A nanobody against Bacillus subtilis YlbN

We start with a nanobody that lays its CDR3 loop across a helix of YlbN, an uncharacterized Bacillus subtilis protein, while CDR2 meets an acidic loop nearby. Every structure and binding effect here is inferred by computation, not observed in an experiment.

The target is: MKWTIYQLHQMPKQSFEFDETVELNELTKLNSDIRRISPVRVKGRADIKSKQVSFDFTISGEMLLPCSRTLVDVPYPFEISTKELFIFHHTDDIEDDDVHIVEDDTIDITPIVKEEILLEIPMQIFCESEQEKGAAPQEGKDWQVISEEDKKNQVDPRLAALEKLLKQDDES

The starting nanobody is: QLQLVESGGGLVQAGGSLRLSCTASGFLLRMGWFRQGPGKEREFVASIMSSGTNPYYADSVKGRFTISRDNAKNTLYLQMNSLKSEDTAVYYCAARLTDAPRFEGRVAYWGKGTRVTVSS

A model of the two together, with the target as the first chain:
Amino acid sequence: MKWTIYQLHQMPKQSFEFDETVELNELTKLNSDIRRISPVRVKGRADIKSKQVSFDFTISGEMLLPCSRTLVDVPYPFEISTKELFIFHHTDDIEDDDVHIVEDDTIDITPIVKEEILLEIPMQIFCESEQEKGAAPQEGKDWQVISEEDKKNQVDPRLAALEKLLKQDDES
Amino acid sequence: QLQLVESGGGLVQAGGSLRLSCTASGFLLRMGWFRQGPGKEREFVASIMSSGTNPYYADSVKGRFTISRDNAKNTLYLQMNSLKSEDTAVYYCAARLTDAPRFEGRVAYWGKGTRVTVSS
Repeated sequence: MKWTIYQLHQMPKQSFEFDETVELNELTKLNSDIRRISPVRVKGRADIKSKQVSFDFTISGEMLLPCSRTLVDVPYPFEISTKELFIFHHTDDIEDDDVHIVEDDTIDITPIVKEEILLEIPMQIFCESEQEKGAAPQEGKDWQVISEEDKKNQVDPRLAALEKLLKQDDES
Repeated sequence: QLQLVESGGGLVQAGGSLRLSCTASGFLLRMGWFRQGPGKEREFVASIMSSGTNPYYADSVKGRFTISRDNAKNTLYLQMNSLKSEDTAVYYCAARLTDAPRFEGRVAYWGKGTRVTVSS
């Protein structure tokens, strides 16, 4: 999903909407946990200014991910909303928020779509039969014992440490 | 699955030089180096755009370290000169799928790290 700066500045309303479906099968090579990915719908709006373009869009589709316990493929639907800013000039202000620098007179949001999908992959996912076992495993009782494994899988100490690192990367 | 593999770490005397390498198993956009010293939090060292331009450096390494990349080899480099004991750390390669400069919460891939020890 690519535009030249010239095309963007010719837009009559200095804005446009888009609703496109893209095939991102290469994501299975970037992350081997992605067994298959559906066509990805990218829908949103661009607002065009003289020195910058902002995009506000949603990314939706479905991945097949392996169950963390059984490795059976689990459907994982996703819908991700993001706002992205492109600027047409270099700046020496490092560590400003998510600002994309345009060097070659072209804006491409496809790399953003790929990155957002990869970051959406949960640390743990369970198949429907495992979820049903957790919800009503032996006797249909409310479950601290089996829920304890589900709780630990959702709040694994290793996952918590990784999330802390990711939050620090965002904030520093 | 895409992976980042660092190499070139080792023991070096203060004032010496080392060159770190990070080989990616596929093409990535913004790449960079982080380091974690003993008892310290991981900190940013340097980054560079996919084009090999627009480098950023932490103030502590400006003028001593040079980041570069060879896109034909999918390899990121860090030339470290005038090394100090304070540069002792595990150095990590990091990459985004975009060229935006901030890595916080946006790192798609981390390397396992390579250890650099600077002796006095």

Numbering is sequential along each chain, with no antibody scheme. On the target's helix, Glu115 forms a salt bridge with binder Arg96 and hydrogen bonds with the backbone of binder Leu97 and Thr98. Binder Arg106 pairs with target Glu116 and rests against Leu119. In CDR2, Ser51 and Thr53 both hydrogen-bond to target Glu103. This design is our first reference, and a mutant replaces the reference only by ranking better.

The first mutant combines T53S and A100G, and it ranks about level. Serine keeps the hydroxyl that bonds to target Glu103, while glycine, lacking alanine's methyl, only grazes target His100. The nanobody adopts a different pose with no predicted benefit, so the reference stays.

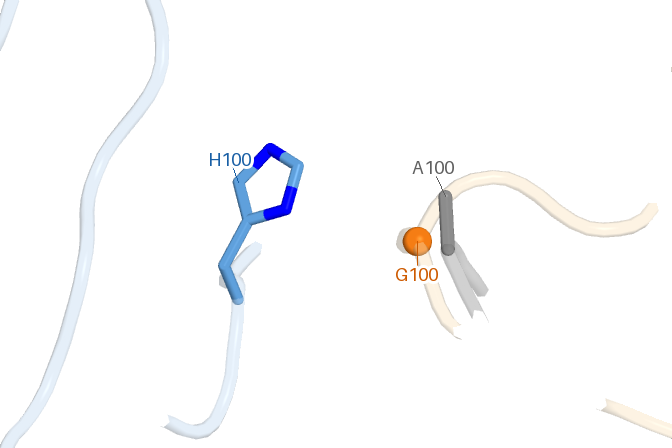
A100G near target His100, with the old binder laid onto the new pose, the old side chain gray, the new one orange and the target blue. The close-ups each come from a single predicted structure, whose polar contacts are dashed; some don't hold up in repeat predictions, and the text doesn't count them.

With S51K and R106K, the design comes out far behind in the prediction. Lys51 exchanges the hydrogen bond to target Glu103 for a salt bridge to Asp104. Lys106 still pairs with target Glu116 and adds Asp98, but leaves Leu119 as the pose shifts. Extra charge pairs apparently cannot replace the original fit, though we cannot separate the two edits.

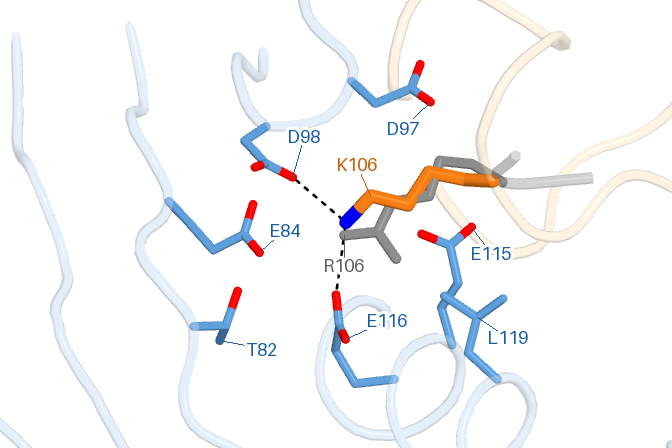
R106K among target residues including Asp97, Asp98, Glu115, Glu116 and Leu119.

T53S alone leaves the ranking essentially unchanged. The hydrogen bond to target Glu103 survives, suggesting that threonine's methyl contributes little here. We keep the starting design.

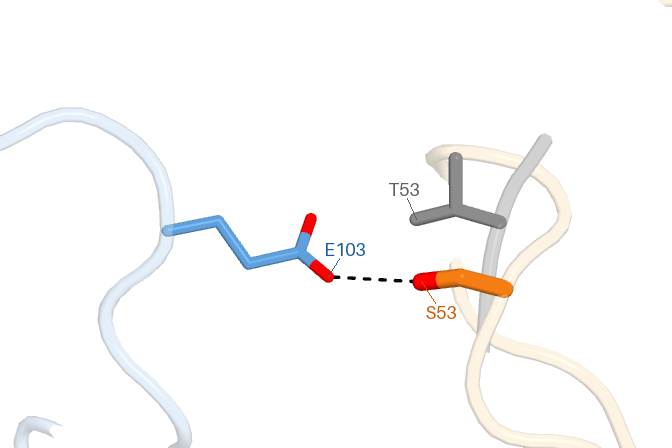
T53S beside target Glu103.

Next come A100G and A108L, and this mutant ranks better. Ala108, late in CDR3, has no stable partner, whereas leucine reaches Glu115, Leu118 and Leu119 on the target's helix. Gly100 again largely lets go of target His100, and in the shifted pose binder Arg30 pairs with target Asp97 and binder Asn54 bonds to Glu103. Covering the helix's hydrophobic patch is a plausible explanation, but A108L is not tested alone. Both edits enter the reference.

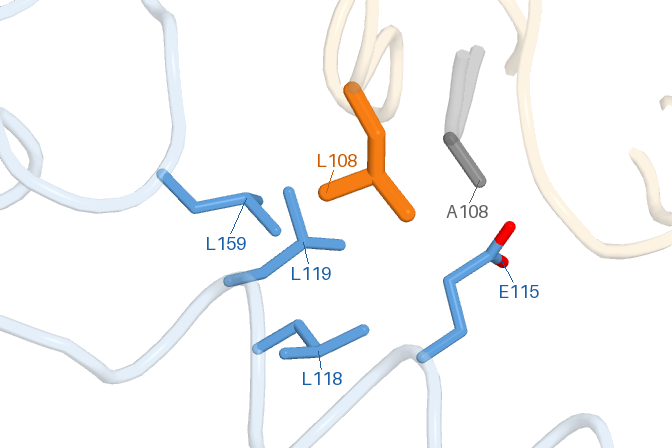
A108L with target Glu115, Leu118, Leu119 and Leu159.

M49S with T98S roughly ties with that new reference. In CDR2, Ser49 trades methionine's packing against target Ile101 and Glu103 for a hydrogen bond to Glu103. Ser98 preserves the bonds to target Glu115 and touches Ile112. The gains and losses seem to cancel, and neither edit is kept.

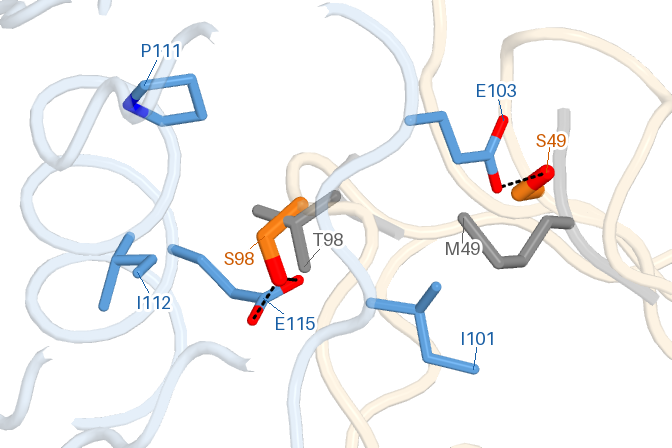
T98S and M49S with target Ile101, Glu103, Pro111, Ile112 and Glu115.

Pairing N54S with V107A also makes little difference to the prediction. The shorter Ser54 loses asparagine's hydrogen bond to target Glu103, and Ala107 gives up a glancing contact with Leu119. Neither contact looks essential.

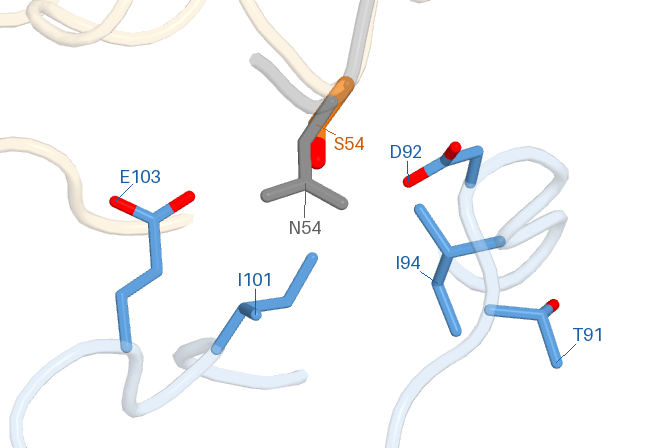
N54S with target Thr91, Asp92, Ile94, Ile101 and Glu103.

Now take R96K and V107Y, which together rank far worse. Lys96 retains the salt bridge and packing with target Glu115, and Tyr107 finds no lasting partner. The pose shifts, and binder Arg30, Tyr56 and Pro101 all lose target Asp97. Milder outcomes come with similar losses, so the contacts do not explain the size of this drop.

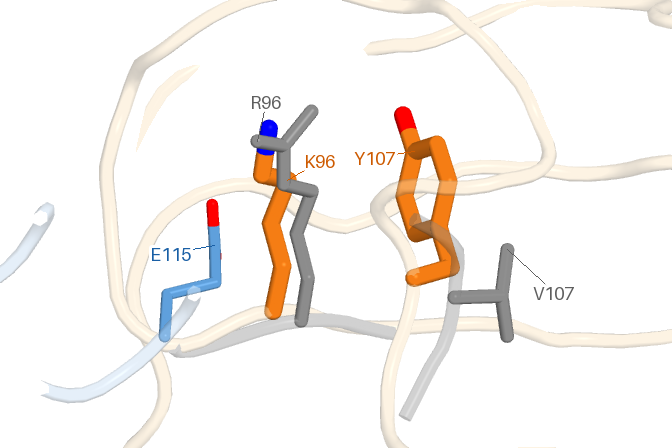
R96K and V107Y with target Glu115.

The single edit P101V comes out about even. In CDR3, Pro101 lies along the target's loop from Asp97 to His100. Valine instead touches target Ile101 and makes a backbone hydrogen bond with Val99. One way of holding this loop seems about as good as the other, and proline stays.

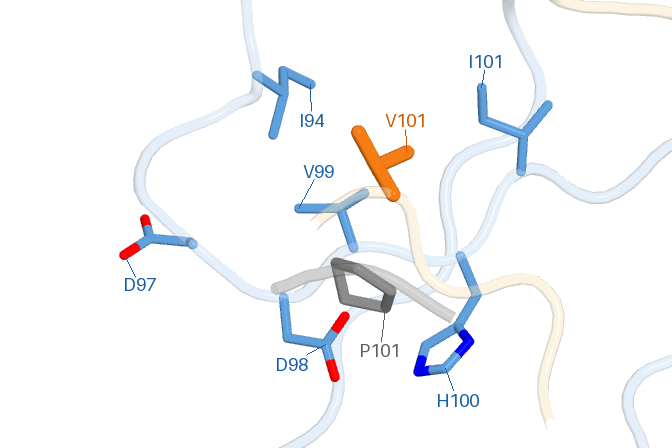
P101V with target Ile94 and the stretch from Asp97 to Ile101.

A mutant carrying R30Y and M49L ranks much like the reference. Tyr30 loses arginine's salt bridge to target Asp97, and Leu49 loses methionine's packing. As the pose shifts, binder Ser51, Thr53 and Asn54 release target Glu103. New contacts, such as binder Phe27 against target Leu30, may compensate.

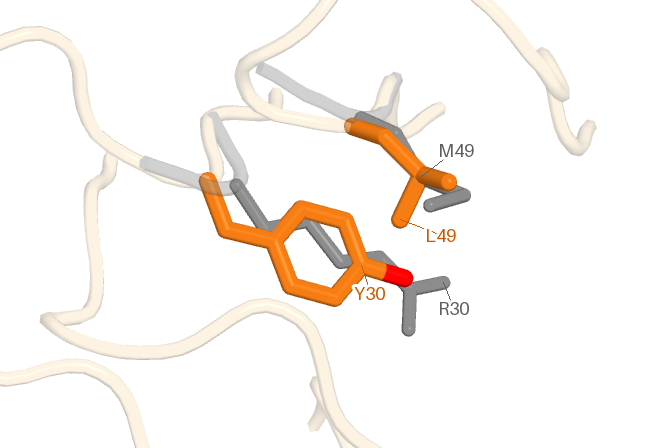
M49L and R30Y, with the old binder laid onto the new pose and no target residue near enough to draw.

Put T53S and T98S together, and the design comes out ahead in the prediction. Ser53 still bonds to target Glu103 and Ser98 to Glu115, while binder Tyr109 gains a hydrogen bond to the backbone of target Leu30. Such small changes do not clearly explain the gain, and each edit has already appeared in a mutant that ranks level. We carry them forward as a pair.

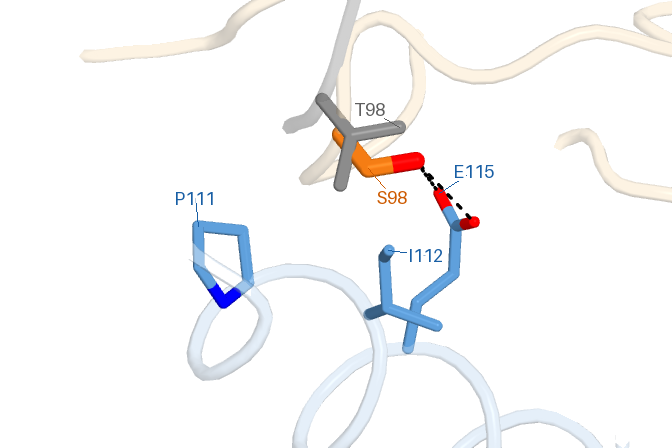
T98S with target Pro111, Ile112 and Glu115.

In CDR1, L29G ranks better than this updated reference. Leucine only brushes target Pro111, and glycine makes no consistent contact. But the pose adjusts: binder Leu97 settles against target Lys114 and Glu115, and Ser98 against Ile112, although Asn54 releases Glu103. Removing bulk, or freeing the backbone, may let CDR3 sit more snugly on the helix. Gly29 joins the reference.

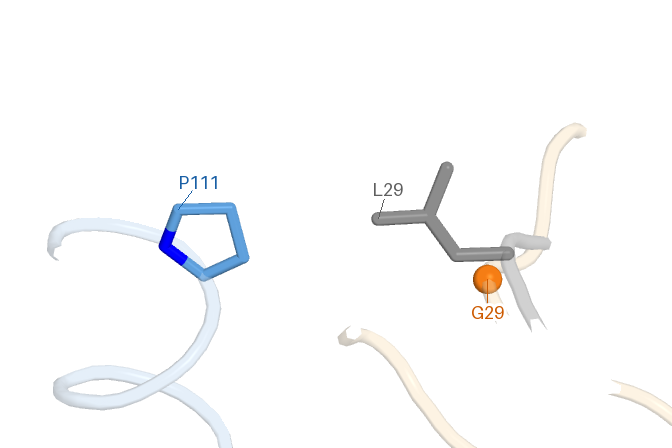
L29G near target Pro111.

The combination of P101N and L108I falls far behind in the prediction. In the reference, Pro101 lies on the target's acidic loop and Leu108 on its helix. With both replaced, the nanobody cannot be placed reliably, so there are no new contacts we can trust.

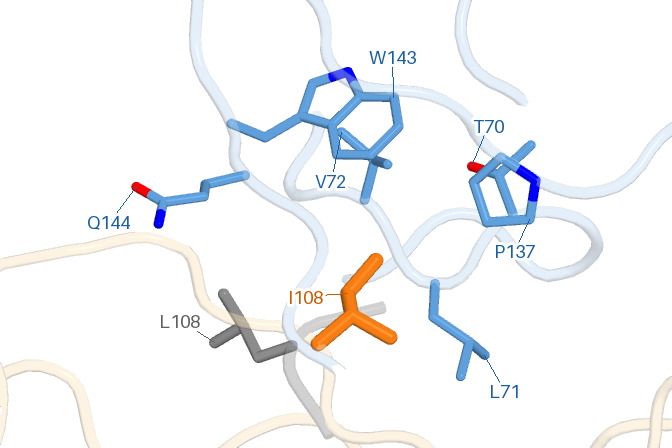
L108I, with the old binder laid onto the new pose, near target Thr70, Leu71, Val72, Pro137 and Trp143.

P101A with L108I likewise ranks far worse, again without a dependable pose. Suspicion falls on the shared isoleucine, which branches closer to the backbone than leucine and may fit the helix poorly. Valine's acceptance at 101 in an earlier reference supports that reading, but losing proline could matter too.

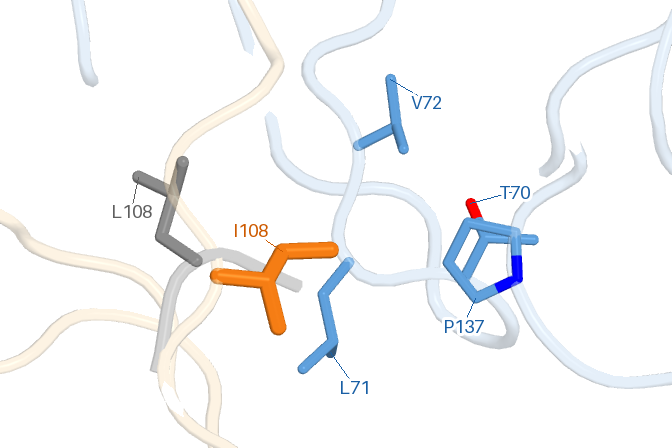
L108I, with the old binder overlaid on the new pose, near target Thr70, Leu71, Val72 and Pro137.

When N54S accompanies R106W, the mutant comes out far behind. Tryptophan cannot reproduce arginine's salt bridge to target Glu116, and the nanobody sits elsewhere, with Trp106 against target Arg35, Val72, Asp73 and Trp143. Position 54 moves from the edge of target Ile101 to Met123. Since N54S is tolerated alongside V107A, losing Arg106 is the likelier cause.

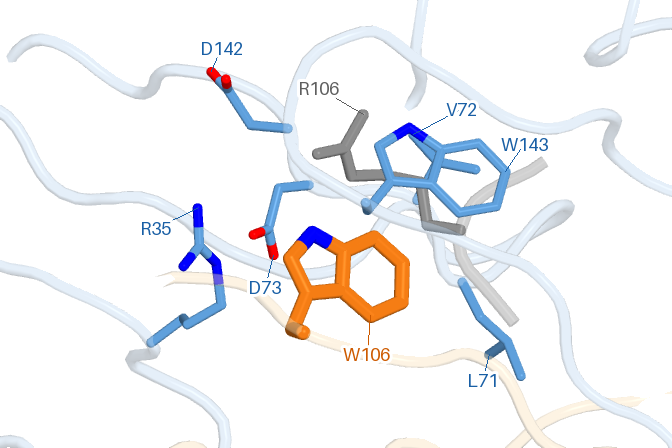
R106W, with the old binder laid onto the new pose, near target Arg35, Val72, Asp73 and Trp143.

M49S and F103L together rank worse. Ser49 again swaps packing for a hydrogen bond to target Glu103, and binder Leu103 loses phenylalanine's faint contact with Asp97. The cost may be indirect: binder Ser53 lets go of target Glu103, and binder Arg102 loses its salt bridge to Glu84 and its backbone pairing with Asp97.

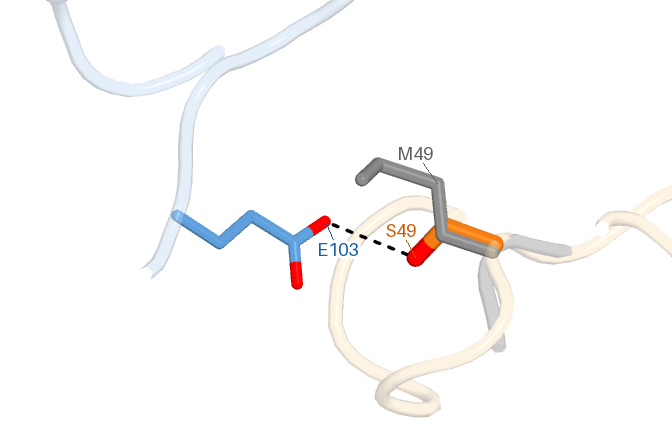
M49S beside target Glu103, with the old binder overlaid on the new pose.

For S53Y with Y109L, the prediction is about unchanged. Tyr53 bonds to target His90 and lies against both it and Glu103, but the hydrogen bonds from binder positions 51 and 53 to Glu103 disappear. Leu109 loses only marginal contacts with target Leu30 and Leu118. It looks like an even trade, and the reference stands.

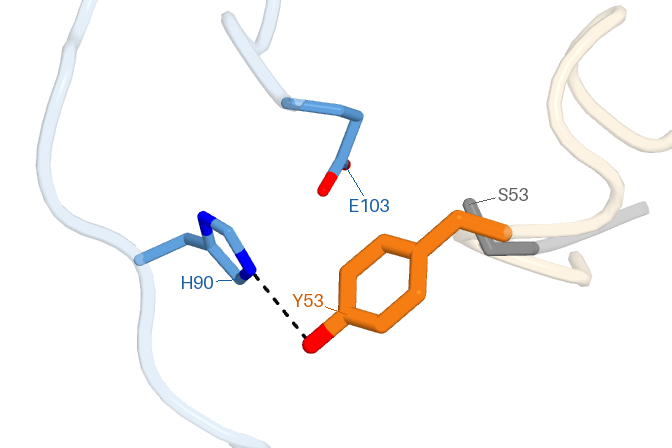
S53Y with target His90 and Glu103.

N54T also ranks alongside the reference. Where asparagine skims target Ile101, threonine hydrogen-bonds to Glu103. Binder Arg102 meanwhile loses its salt bridge to target Glu84, perhaps offsetting the gain, and the edit is not kept.

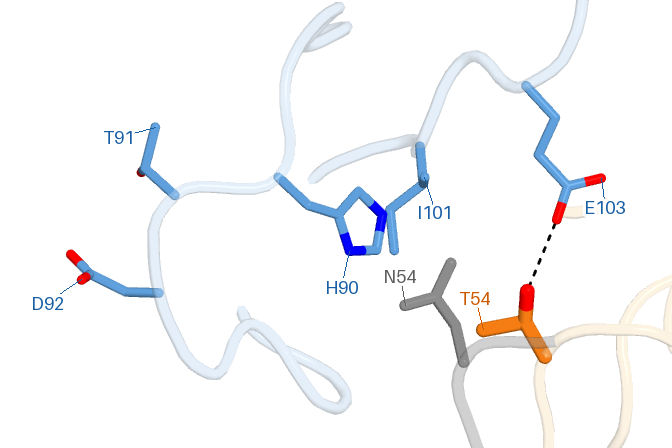
N54T with target His90, Thr91, Asp92, Ile101 and Glu103.

The best design overall therefore carries L29G, T53S, T98S, A100G and A108L. It ranks far better than the start, and its interface is predicted with confidence.

Its sequence is: QLQLVESGGGLVQAGGSLRLSCTASGFLGRMGWFRQGPGKEREFVASIMSSGSNPYYADSVKGRFTISRDNAKNTLYLQMNSLKSEDTAVYYCAARLSDGPRFEGRVLYWGKGTRVTVSS

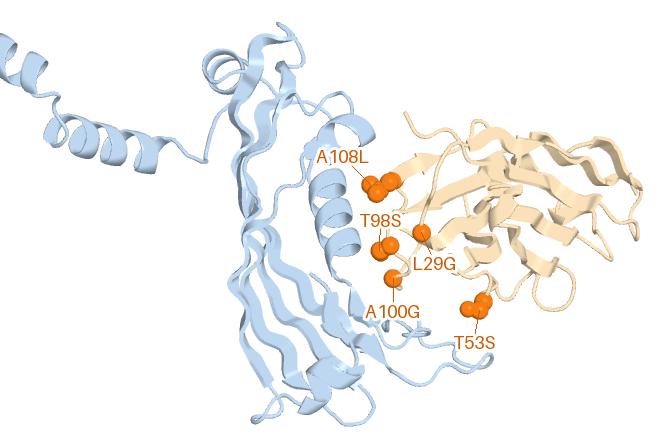
The whole final complex, with the target pale blue, the binder pale orange and the side chains that differ from the start as orange spheres.

So what does YlbN want from a binder? The predictions favor a CDR3 that matches both the charge and the hydrophobic surface of the target's helix. Arginines at binder positions 96 and 106 pair with target Glu115 and Glu116. Binder Leu97 and a small hydroxyl residue at 98 pack along the helix and bond to Glu115, while leucine at 108 covers target Leu118 and Leu119. Glycine at binder position 29 is preferred to leucine, apparently helping CDR3 settle.

Along the target's acidic loop, binder Pro101 supplies packing, Arg102 holds Asp97 and reaches Glu84 on a strand, and serines at 51 and 53 offer hydroxyls to Glu103. The predictions are more forgiving here, accepting several substitutions in CDR2. They argue against replacing Arg96, Arg106 or Leu108, even with close chemical relatives, although each of those warnings comes from paired edits. Nor do they reliably reward an added hydrogen bond or salt bridge, so judge each new contact together with what it displaces.